Target, a Protein Smg homolog from Neisseriaceae: MAEVIAFLIEQYQDFEACPPPDDLGRILEDVGFDEAQIHNALMLLGVLSDSEGSTVHAYRSDALRIYTAEEADVLPSDVMGLLHFLQAEGAVNGEQREFVIHALLHMPPEEITVDMAKVLTLLVLWAHKSELPVLIGDELMMALHGKAVMH

Starting minibinder, 78 residues: GLTLEELLELIREQLEAQLGGNEEVYDQILERVKDAAKANKDKDDDYLTVEPFEVTDSNGNKTQSPPIEIILRPPPPQ

In silico complex, binder last:
């Protein structure tokens, strides 16, 4: 997953610059990504496309986000802390935070980590053409490099 | 589903994750959540709201709490 996200962010300026899903799927195959990686990445991009013009969840962007029992069973406490920090620093808005939460809730439990949350944050910011505070951007890019450069 | 005690415990864990080691801050927040939950027995709303209030941290500094929203019953998917 992270490797595909790194490729997308490096090759395309933003979500609008990406080819249609069928063409993108072939490009990712030609690069050497496996079917599961491609499928998961295209699903995430589909979620971004569907939510771009609307809010699926109406949490206030300035409110402390209290997770449901079901969410808290899945999300580690350090992930919750990261998302709060990013919101408090103005790096993400409520829609972007809720995208990251939604994406994490649909991953295998062993992949639900602080580093994956950082990678998904980069993805949604890239998709929305959002700017990052310099220090926060460096931290997120380090997480992406760690996940993407796996031997 | 959850009892008041179970709800407060769930929220306490999340406050620790989000606010760090400021136990005096989240104790004050939990008292307001408890008050909101008691008031909700008569309203039976699907969520609780705590409006911003002044909190005092362990160093004696006074700050403003964020607004807090707690979904008790999620809306149906649509």
């Amino acid at each position: 997953m992270a490797e595909v996200i790194a490729f997308l962010i490096e090759q395309y300026q933003d979500f609008e610059a990406c080819p249609p899903p069928d063409d993108l799927g072939r490009i990712l195959e030609d690069v050497g990504f496996d079917e599961a990686q491609i499928h998961n990445a295209l699903m995430l991009l589909g979620v971004l496309s569907d939510s771009e013009g609307s809010t699926v969840h109406a949490y206030r962007s300035d409110a402390l986000r209290i997770y449901t029992a079901e969410e808290a069973d899945v999300l580690p406490s350090d992930v919750m802390g990261l998302l709060h920090f990013l919101q408090a620093e103005g790096a993400v808005n409520g829609e972007q935070r809720e995208f990251v939460i939604h994406a994490l809730l649909h991953m295998p439990p062993e992949e639900i980590t602080v580093d994956m949350a950082k990678v998904l944050t980069l993805l949604v910011l890239w998709a929305h053409k959002s700017e990052l505070p310099v220090l926060i951007g460096d931290e997120l890019m380090m997480a992406l490099h760690g996940k993407a450069v796996m031997h | 589903g959850l009892t008041l005690e179970e709800l407060l415990e769930l929220i306490r864990e999340q406050l620790e994750a989000q606010l760090g080691g400021n136990e005096e801050v989240y104790d004050q927040i939990l008292e307001r959540v408890k008050d909101a939950a008691k008031a909700n027995k008569d309203k039976d709303d699907d969520y609780l709201t705590v409006e911003p209030f002044e909190v005092t941290d362990s160093n004696g500094n006074k700050t403003q709490s964020p607004p807090i929203e707690i979904i008790l019953r999620p809306p149906p998917p649509q």

The site centers on a short target strand, Leu64, Arg65 and Ile66, which offers both hydrophobic side chains and backbone hydrogen-bonding groups. Loops carrying Tyr59, Arg60 and Tyr67 flank it, and nearby helices contribute Ala58, Ser77 and His84.

All structures and binding effects here are computational predictions rather than laboratory measurements. Each round makes swaps in the baseline, the best design so far. The first baseline is the starting binder, which has no reliably predicted position on the target.

## Round 1: Q14N and Q18P

The predicted affinity of the Q14N/Q18P/I68F variant, set against the baseline, comes out behind. Neither design docks convincingly, so contacts offer no explanation. Proline at binder position 18 may disrupt the first helix, but its effect cannot be separated from the shorter amide at 14 or the aromatic ring at strand position 68.

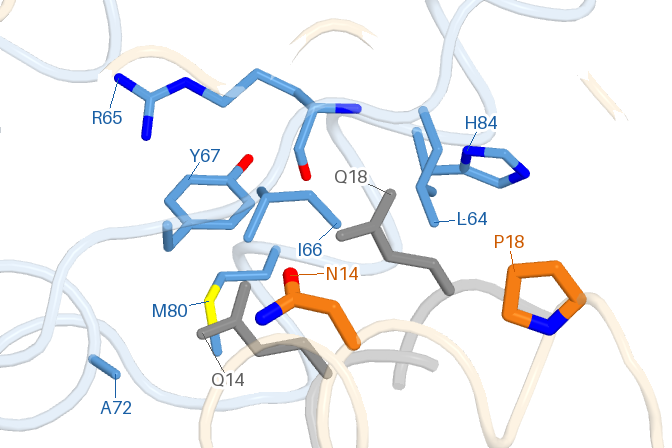
Q14N and Q18P near target Leu64, Ile66 and His84, with old side chains gray, new ones orange and target residues blue. These views use one predicted model apiece and draw its polar contacts as dashes; the text counts only contacts that most of the models share.

## Round 2: I11M

For I11M, the forecast is probably no real difference in affinity. The flexible Met11, in the binder's first helix, rests against target Ile66, where the baseline has no dependable placement. That contact brings no evident advantage, and the swap is dropped.

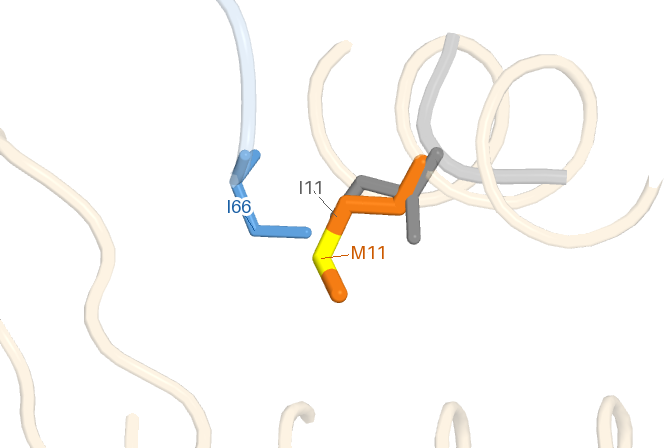
I11M beside target Ile66.

## Round 3: I68W and I71W

The I68W/I71W variant is predicted to bind the target less well than the baseline. Both swaps put bulky indole rings on the binder's fourth strand. Crowding is conceivable, but the docking remains too uncertain to show it.

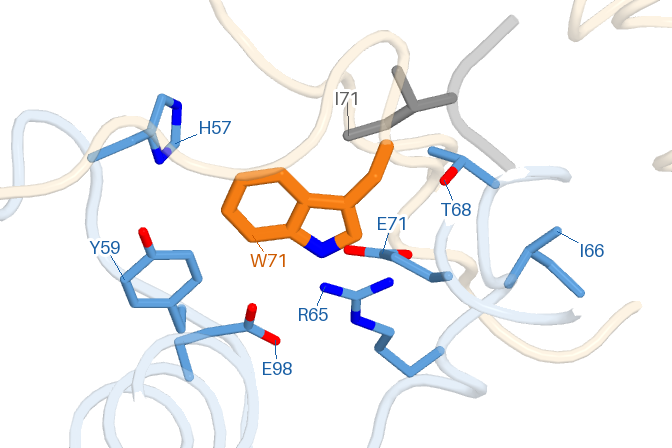
I71W with target Tyr59, Arg65, Ile66 and Thr68.

## Round 4: L10A, E51G and P66Y

L10A, E51G and P66Y on the binder: predicted binding is down from the baseline. The swaps trim a helix side chain, remove a loop charge and replace a rigid loop proline. With no trustworthy complex before or after, the cause stays open.

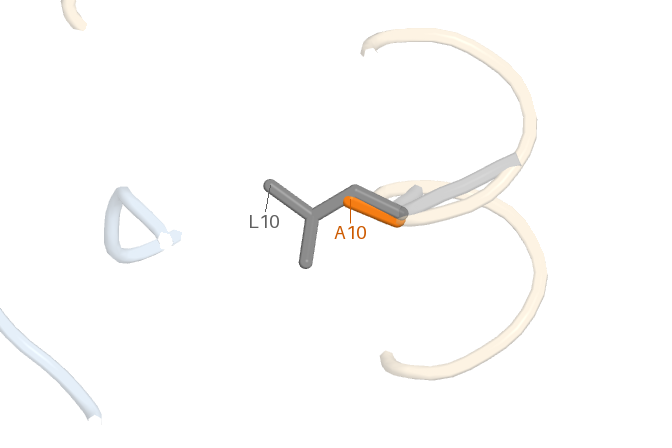
L10A, with the old binder overlaid on the new pose and no target residue close enough to draw.

## Round 5: Q18M

In the Q18M variant, modelled recognition of the target improves over the baseline. The previously unplaced binder now settles with Met18, in its first helix, against target Leu64 and His84. Methionine has roughly glutamine's reach but no polar amide to desolvate, which probably suits it to lying between an aliphatic side chain and a ring. This variant becomes the baseline.

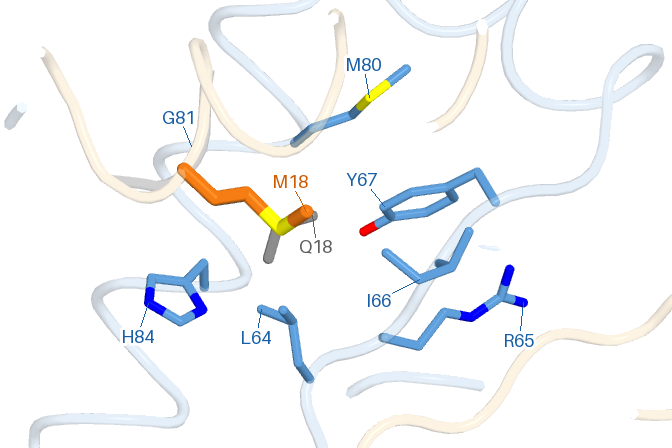
Q18M among target Leu64, Tyr67, Met80 and His84.

## Round 6: A17I, T49I and E69Q

Introduce A17I, T49I and E69Q, and the prediction is a large improvement in binding. Binder Ile17 lies against target Ser77, as alanine did, while Ile49, on the first strand, only grazes target Arg60.

On the fourth strand, Gln69 preserves glutamate's backbone pairing with target Leu64 and Ile66, its contact with Tyr59 and its hydrogen bond to the Arg60 backbone. It leaves target Ala63 and adds a hydrogen bond to the Ala58 backbone. An amide can donate to backbone carbonyls, as a charged carboxylate cannot, which may favor it here.

Elsewhere, binder Gln14 shifts from target Met80 to Ile66, binder Met18 reaches target Tyr67, and binder Glu51 forms a salt bridge with target Arg60 as binder Pro67 leaves it. The credit cannot be divided, and all three swaps enter the baseline.

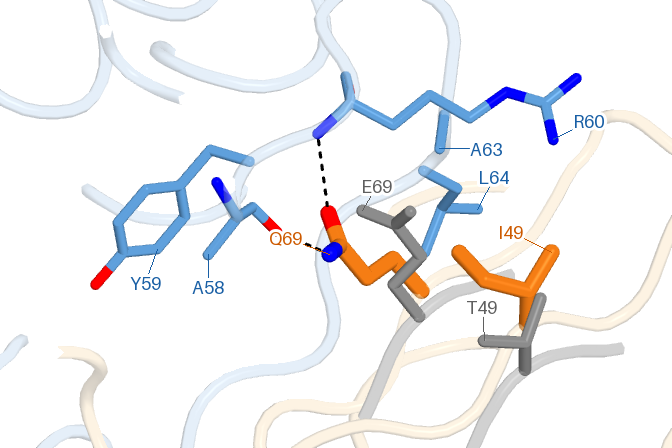
E69Q and T49I near target Ala58, Tyr59 and Arg60.

## Round 7: I17Y and Q69E

The computed affinity of the I17Y/Q69E variant falls far behind the baseline. The binder no longer has a well-defined placement. Tyrosine may be too large beside target Ser77, and glutamate gives up the amide that bonded to the target loop. Either could contribute.

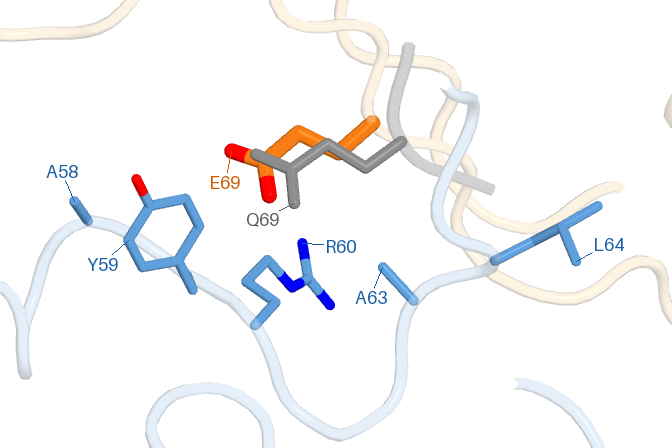
Q69E near target Ala58, Tyr59 and Arg60.

## Round 8: L15V and Q78H

The outlook for L15V with Q78H is probably a large loss in affinity. Binder Leu15 sits against target Leu64, but the shorter valine only brushes Leu64 and Ile66. At the binder's end, His78 trades glutamine's packing on target His57 for glancing contacts. Binder Pro66 also leaves target Leu64, suggesting a looser hydrophobic cluster.

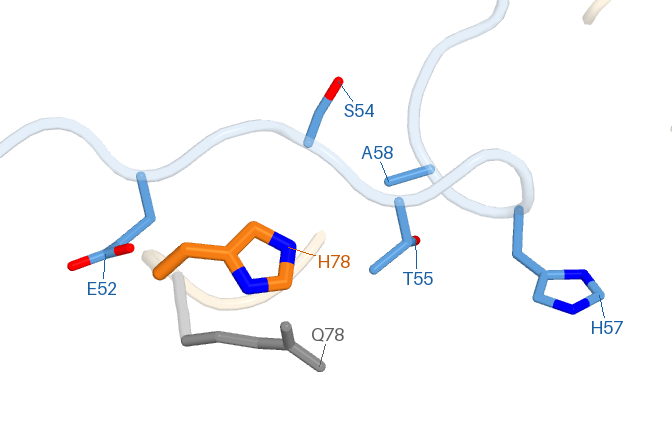
Q78H near target Glu52, Ser54 and His57.

## Round 9: D44G

The D44G variant is modelled as a weaker binder than the baseline. Neither residue at this binder loop position holds a steady target contact. Yet binder Gln69 loses its backbone pairing with target Leu64 and Ile66, and binder Ile71 leaves target Thr68. Glycine's flexibility may unsettle the fold that presents this strand.

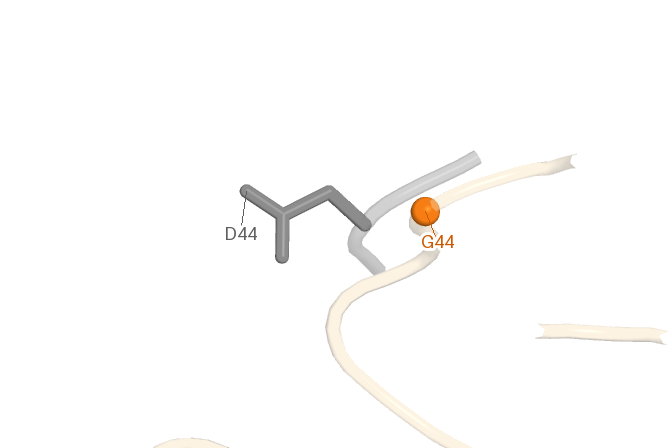
D44G, with no target residue close enough to draw.

## Round 10: Q69E and I71A

Q69E and I71A on the binder: expected binding is sharply down. Glu69 keeps the strand pairing but lacks the hydrogen bond to target Ala58. Ala71 scarcely reaches target Tyr59 and Thr68, which isoleucine covers. Binder Leu15, Leu19 and Pro66 also withdraw from target Leu64. Backbone pairing apparently needs support from the surrounding side chains.

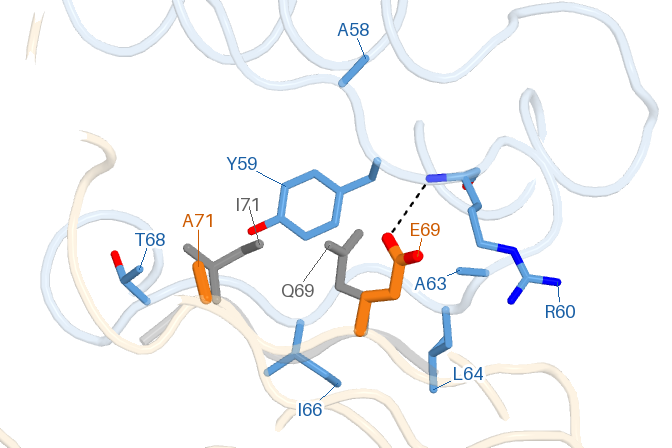
Q69E and I71A with target Ala58, Tyr59, Arg60 and Thr68.

## Round 11: L10A and Q69D

In the L10A/Q69D variant, predicted recognition is much poorer than in the baseline. Binder Ala10 loses leucine's packing on target Thr68 and Ala69. Binder Asp69 gains a salt bridge to target Arg60 but forfeits the Ala58 hydrogen bond and the Tyr59 contact. The new charge pair evidently does not compensate for the combined losses.

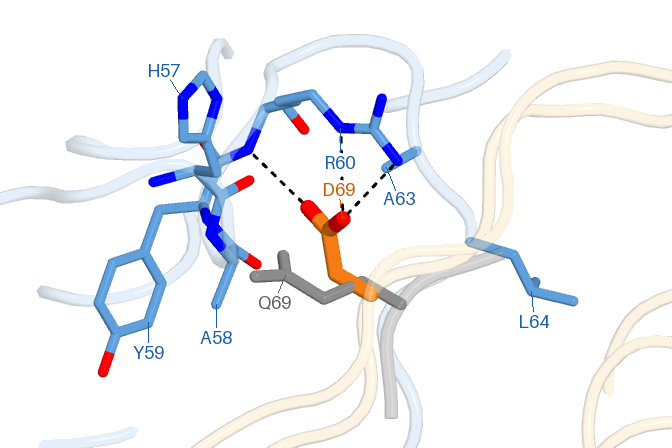
Q69D with target Ala58, Tyr59 and Arg60.

## Round 12: P66L

Introduce P66L, and the computed result is a steep decline in binding. Binder Pro66, in the loop before the fourth strand, nestles against target Leu64, whereas leucine merely skims target His84. Binder Leu15, Ile71 and Pro75 lose their contacts with target Leu64, Thr68 and Tyr59, respectively. Since leucine is also hydrophobic, proline's contribution is probably its compact shape and backbone restraint.

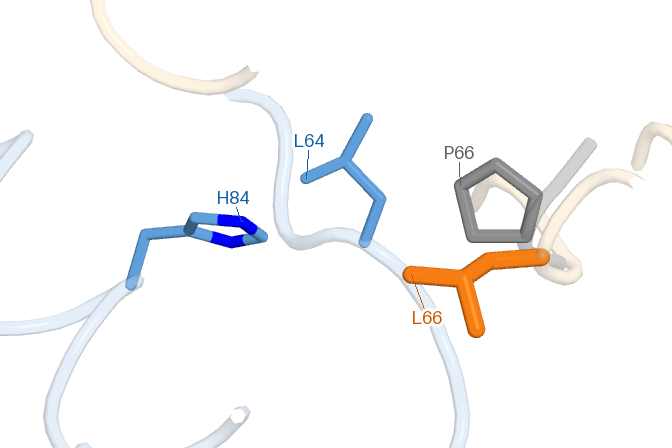
P66L with target Leu64 and His84.

## Round 13: L15M and E51Q

The modelled affinity of the L15M/E51Q variant comes out far behind the baseline. Binder Met15 makes only marginal contact with target Leu64, and neutral Gln51 cannot keep the salt bridge to target Arg60. Binder Ile68 also leaves target Ile66. Both swaps look conservative, yet each removes something specific: a branched shape or a charge.

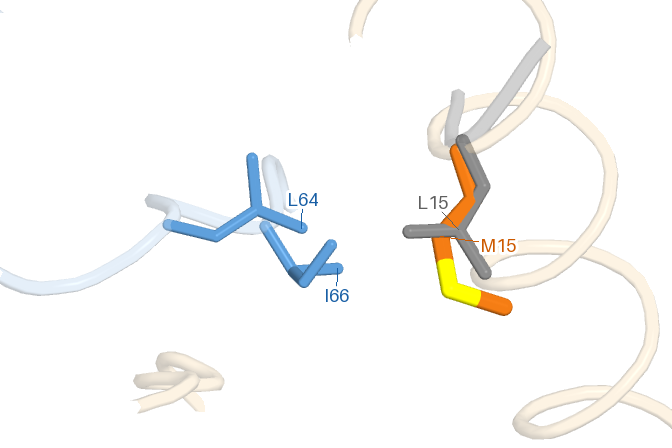
L15M near target Leu64 and Ile66.

## Round 14: I11W, E51D and P67Q

For I11W, E51D and P67Q together, the forecast is probably a large loss in affinity. Binder Trp11 still lies on target Ile66. Asp51 keeps its charge but loses target Arg60, plausibly because it is too short. Gln67 retains proline's backbone bond to target Leu64 and contact with Ala63, but lets go of Asp62. No single swap can be blamed.

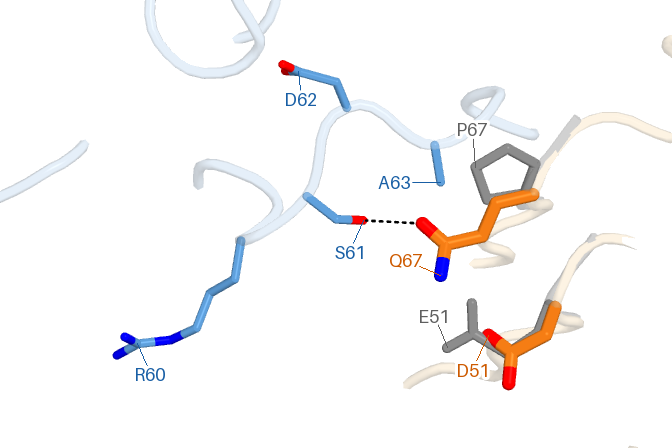
P67Q and E51D near target Arg60, Asp62 and Ala63.

## Round 15: E51Q and P75Q

The E51Q/P75Q variant is predicted to bind far less well than the baseline. The salt bridge to target Arg60 disappears again. Binder Pro75, in the final loop, lies against target Ala58 and Tyr59, while glutamine only grazes Thr55. Binder Leu15, Leu19 and Pro66 also come off target Leu64, suggesting that the disturbance spreads across the interface.

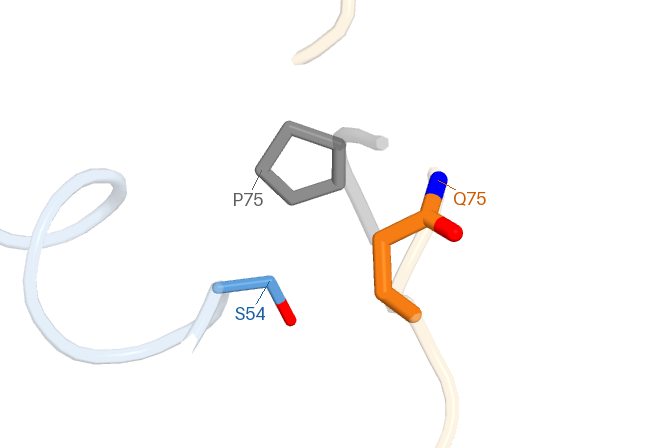
P75Q near target Ser54, with the old binder overlaid on the new pose.

## Round 16: Y47K and E51H

Y47K and E51H on the binder: predicted binding is far below the baseline. On the first strand, Lys47 largely gives up tyrosine's packing on target Ala58, and His51 makes no lasting contact with the target. Binder Leu15 and Leu19 leave target Leu64. Exchanging a ring and an acid for more basic residues seems ill suited to the region around target Arg60.

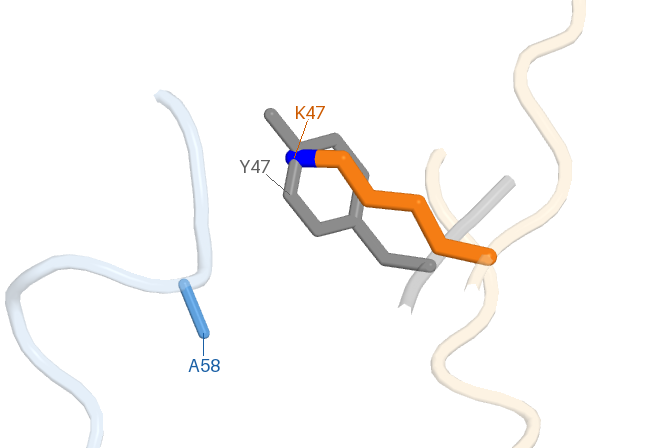
Y47K near target Ala58.

## Round 17: Q14M and M18Q

In the Q14M/M18Q variant, computed recognition is much poorer than in the baseline. The binder no longer docks with any certainty. Met14 cannot reproduce glutamine's hydrogen bond to the target Tyr67 backbone, and Gln18 puts an amide where methionine met target Leu64, Tyr67 and His84. The helix has the same composition, so the placement of polar and nonpolar groups appears to matter.

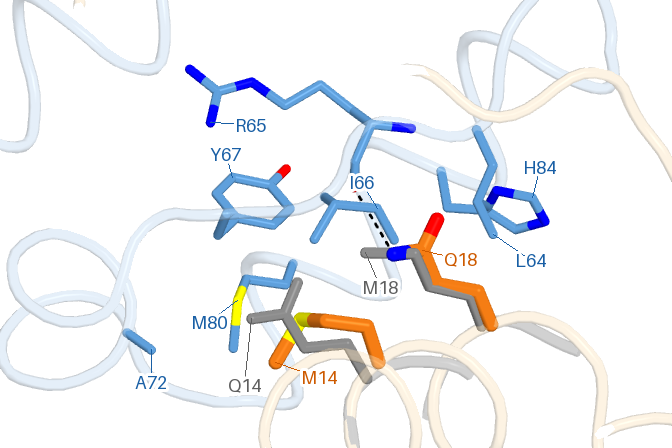
M18Q and Q14M among target Leu64, Ile66, Tyr67 and His84.

## Round 18: I11T and I70V

Introduce I11T and I70V, and the prediction is an improvement in binding. Both smaller, still beta-branched binder residues stay against target Ile66. Binder Leu15 now reaches Ile66 as binder Ile68 leaves it, and binder Ile71 gains a backbone hydrogen bond to it. The reduced bulk may let the strands pair more fully. Both swaps are kept, with their separate shares unknown.

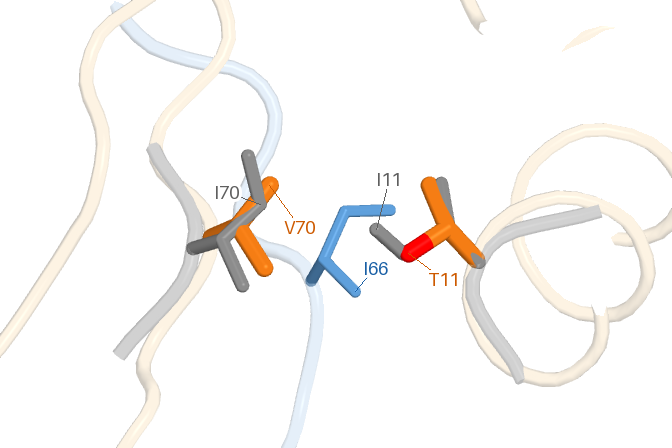
I11T and I70V beside target Ile66.

## What the target asks of a binder

The best design carries I11T, A17I, Q18M, T49I, E69Q and I70V. It docks confidently in the model and is predicted to bind far better than the start.

Final binder: GLTLEELLELTREQLEIMLGGNEEVYDQILERVKDAAKANKDKDDDYLIVEPFEVTDSNGNKTQSPPIQVILRPPPPQ

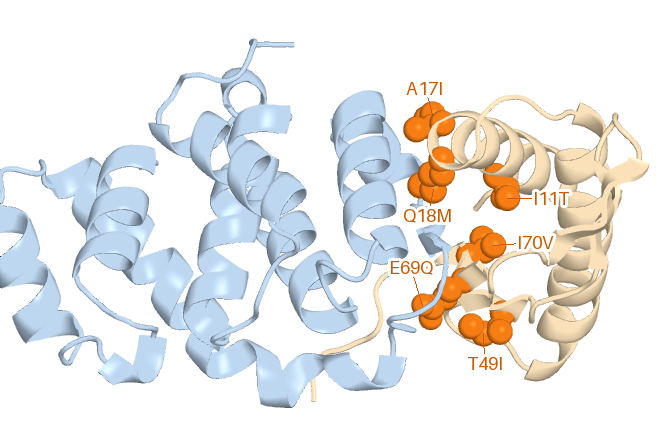
The final complex, with the target pale blue, the binder pale orange and side chains that differ from the start as orange spheres.

The predictions favor a binder that pairs its backbone with target Leu64 and Ile66, here through positions 67, 69 and 71, and covers those side chains with fitted hydrophobic groups. Binder Leu15, Met18, Leu19 and Pro66 surround target Leu64, with the clearest single-swap support for Met18 and Pro66. Against target Ile66, the modestly sized Thr11 and Val70 are favored as a pair.

The preferred polar contacts are amides at binder positions 14 and 69, bonding to target backbone, and a glutamate at 51 long enough to reach target Arg60. Binder Tyr47, Ile71 and Pro75 supply packing around target Ala58 and Tyr59. These preferences are less certain because they rest on combined swaps.

The predictions argue against an acid at binder position 69, shortening or neutralizing Glu51, trimming Leu10, Leu15 or Ile71, and replacing the interface prolines. They also disfavor glycine at 44, even though that position makes no steady contact with the target.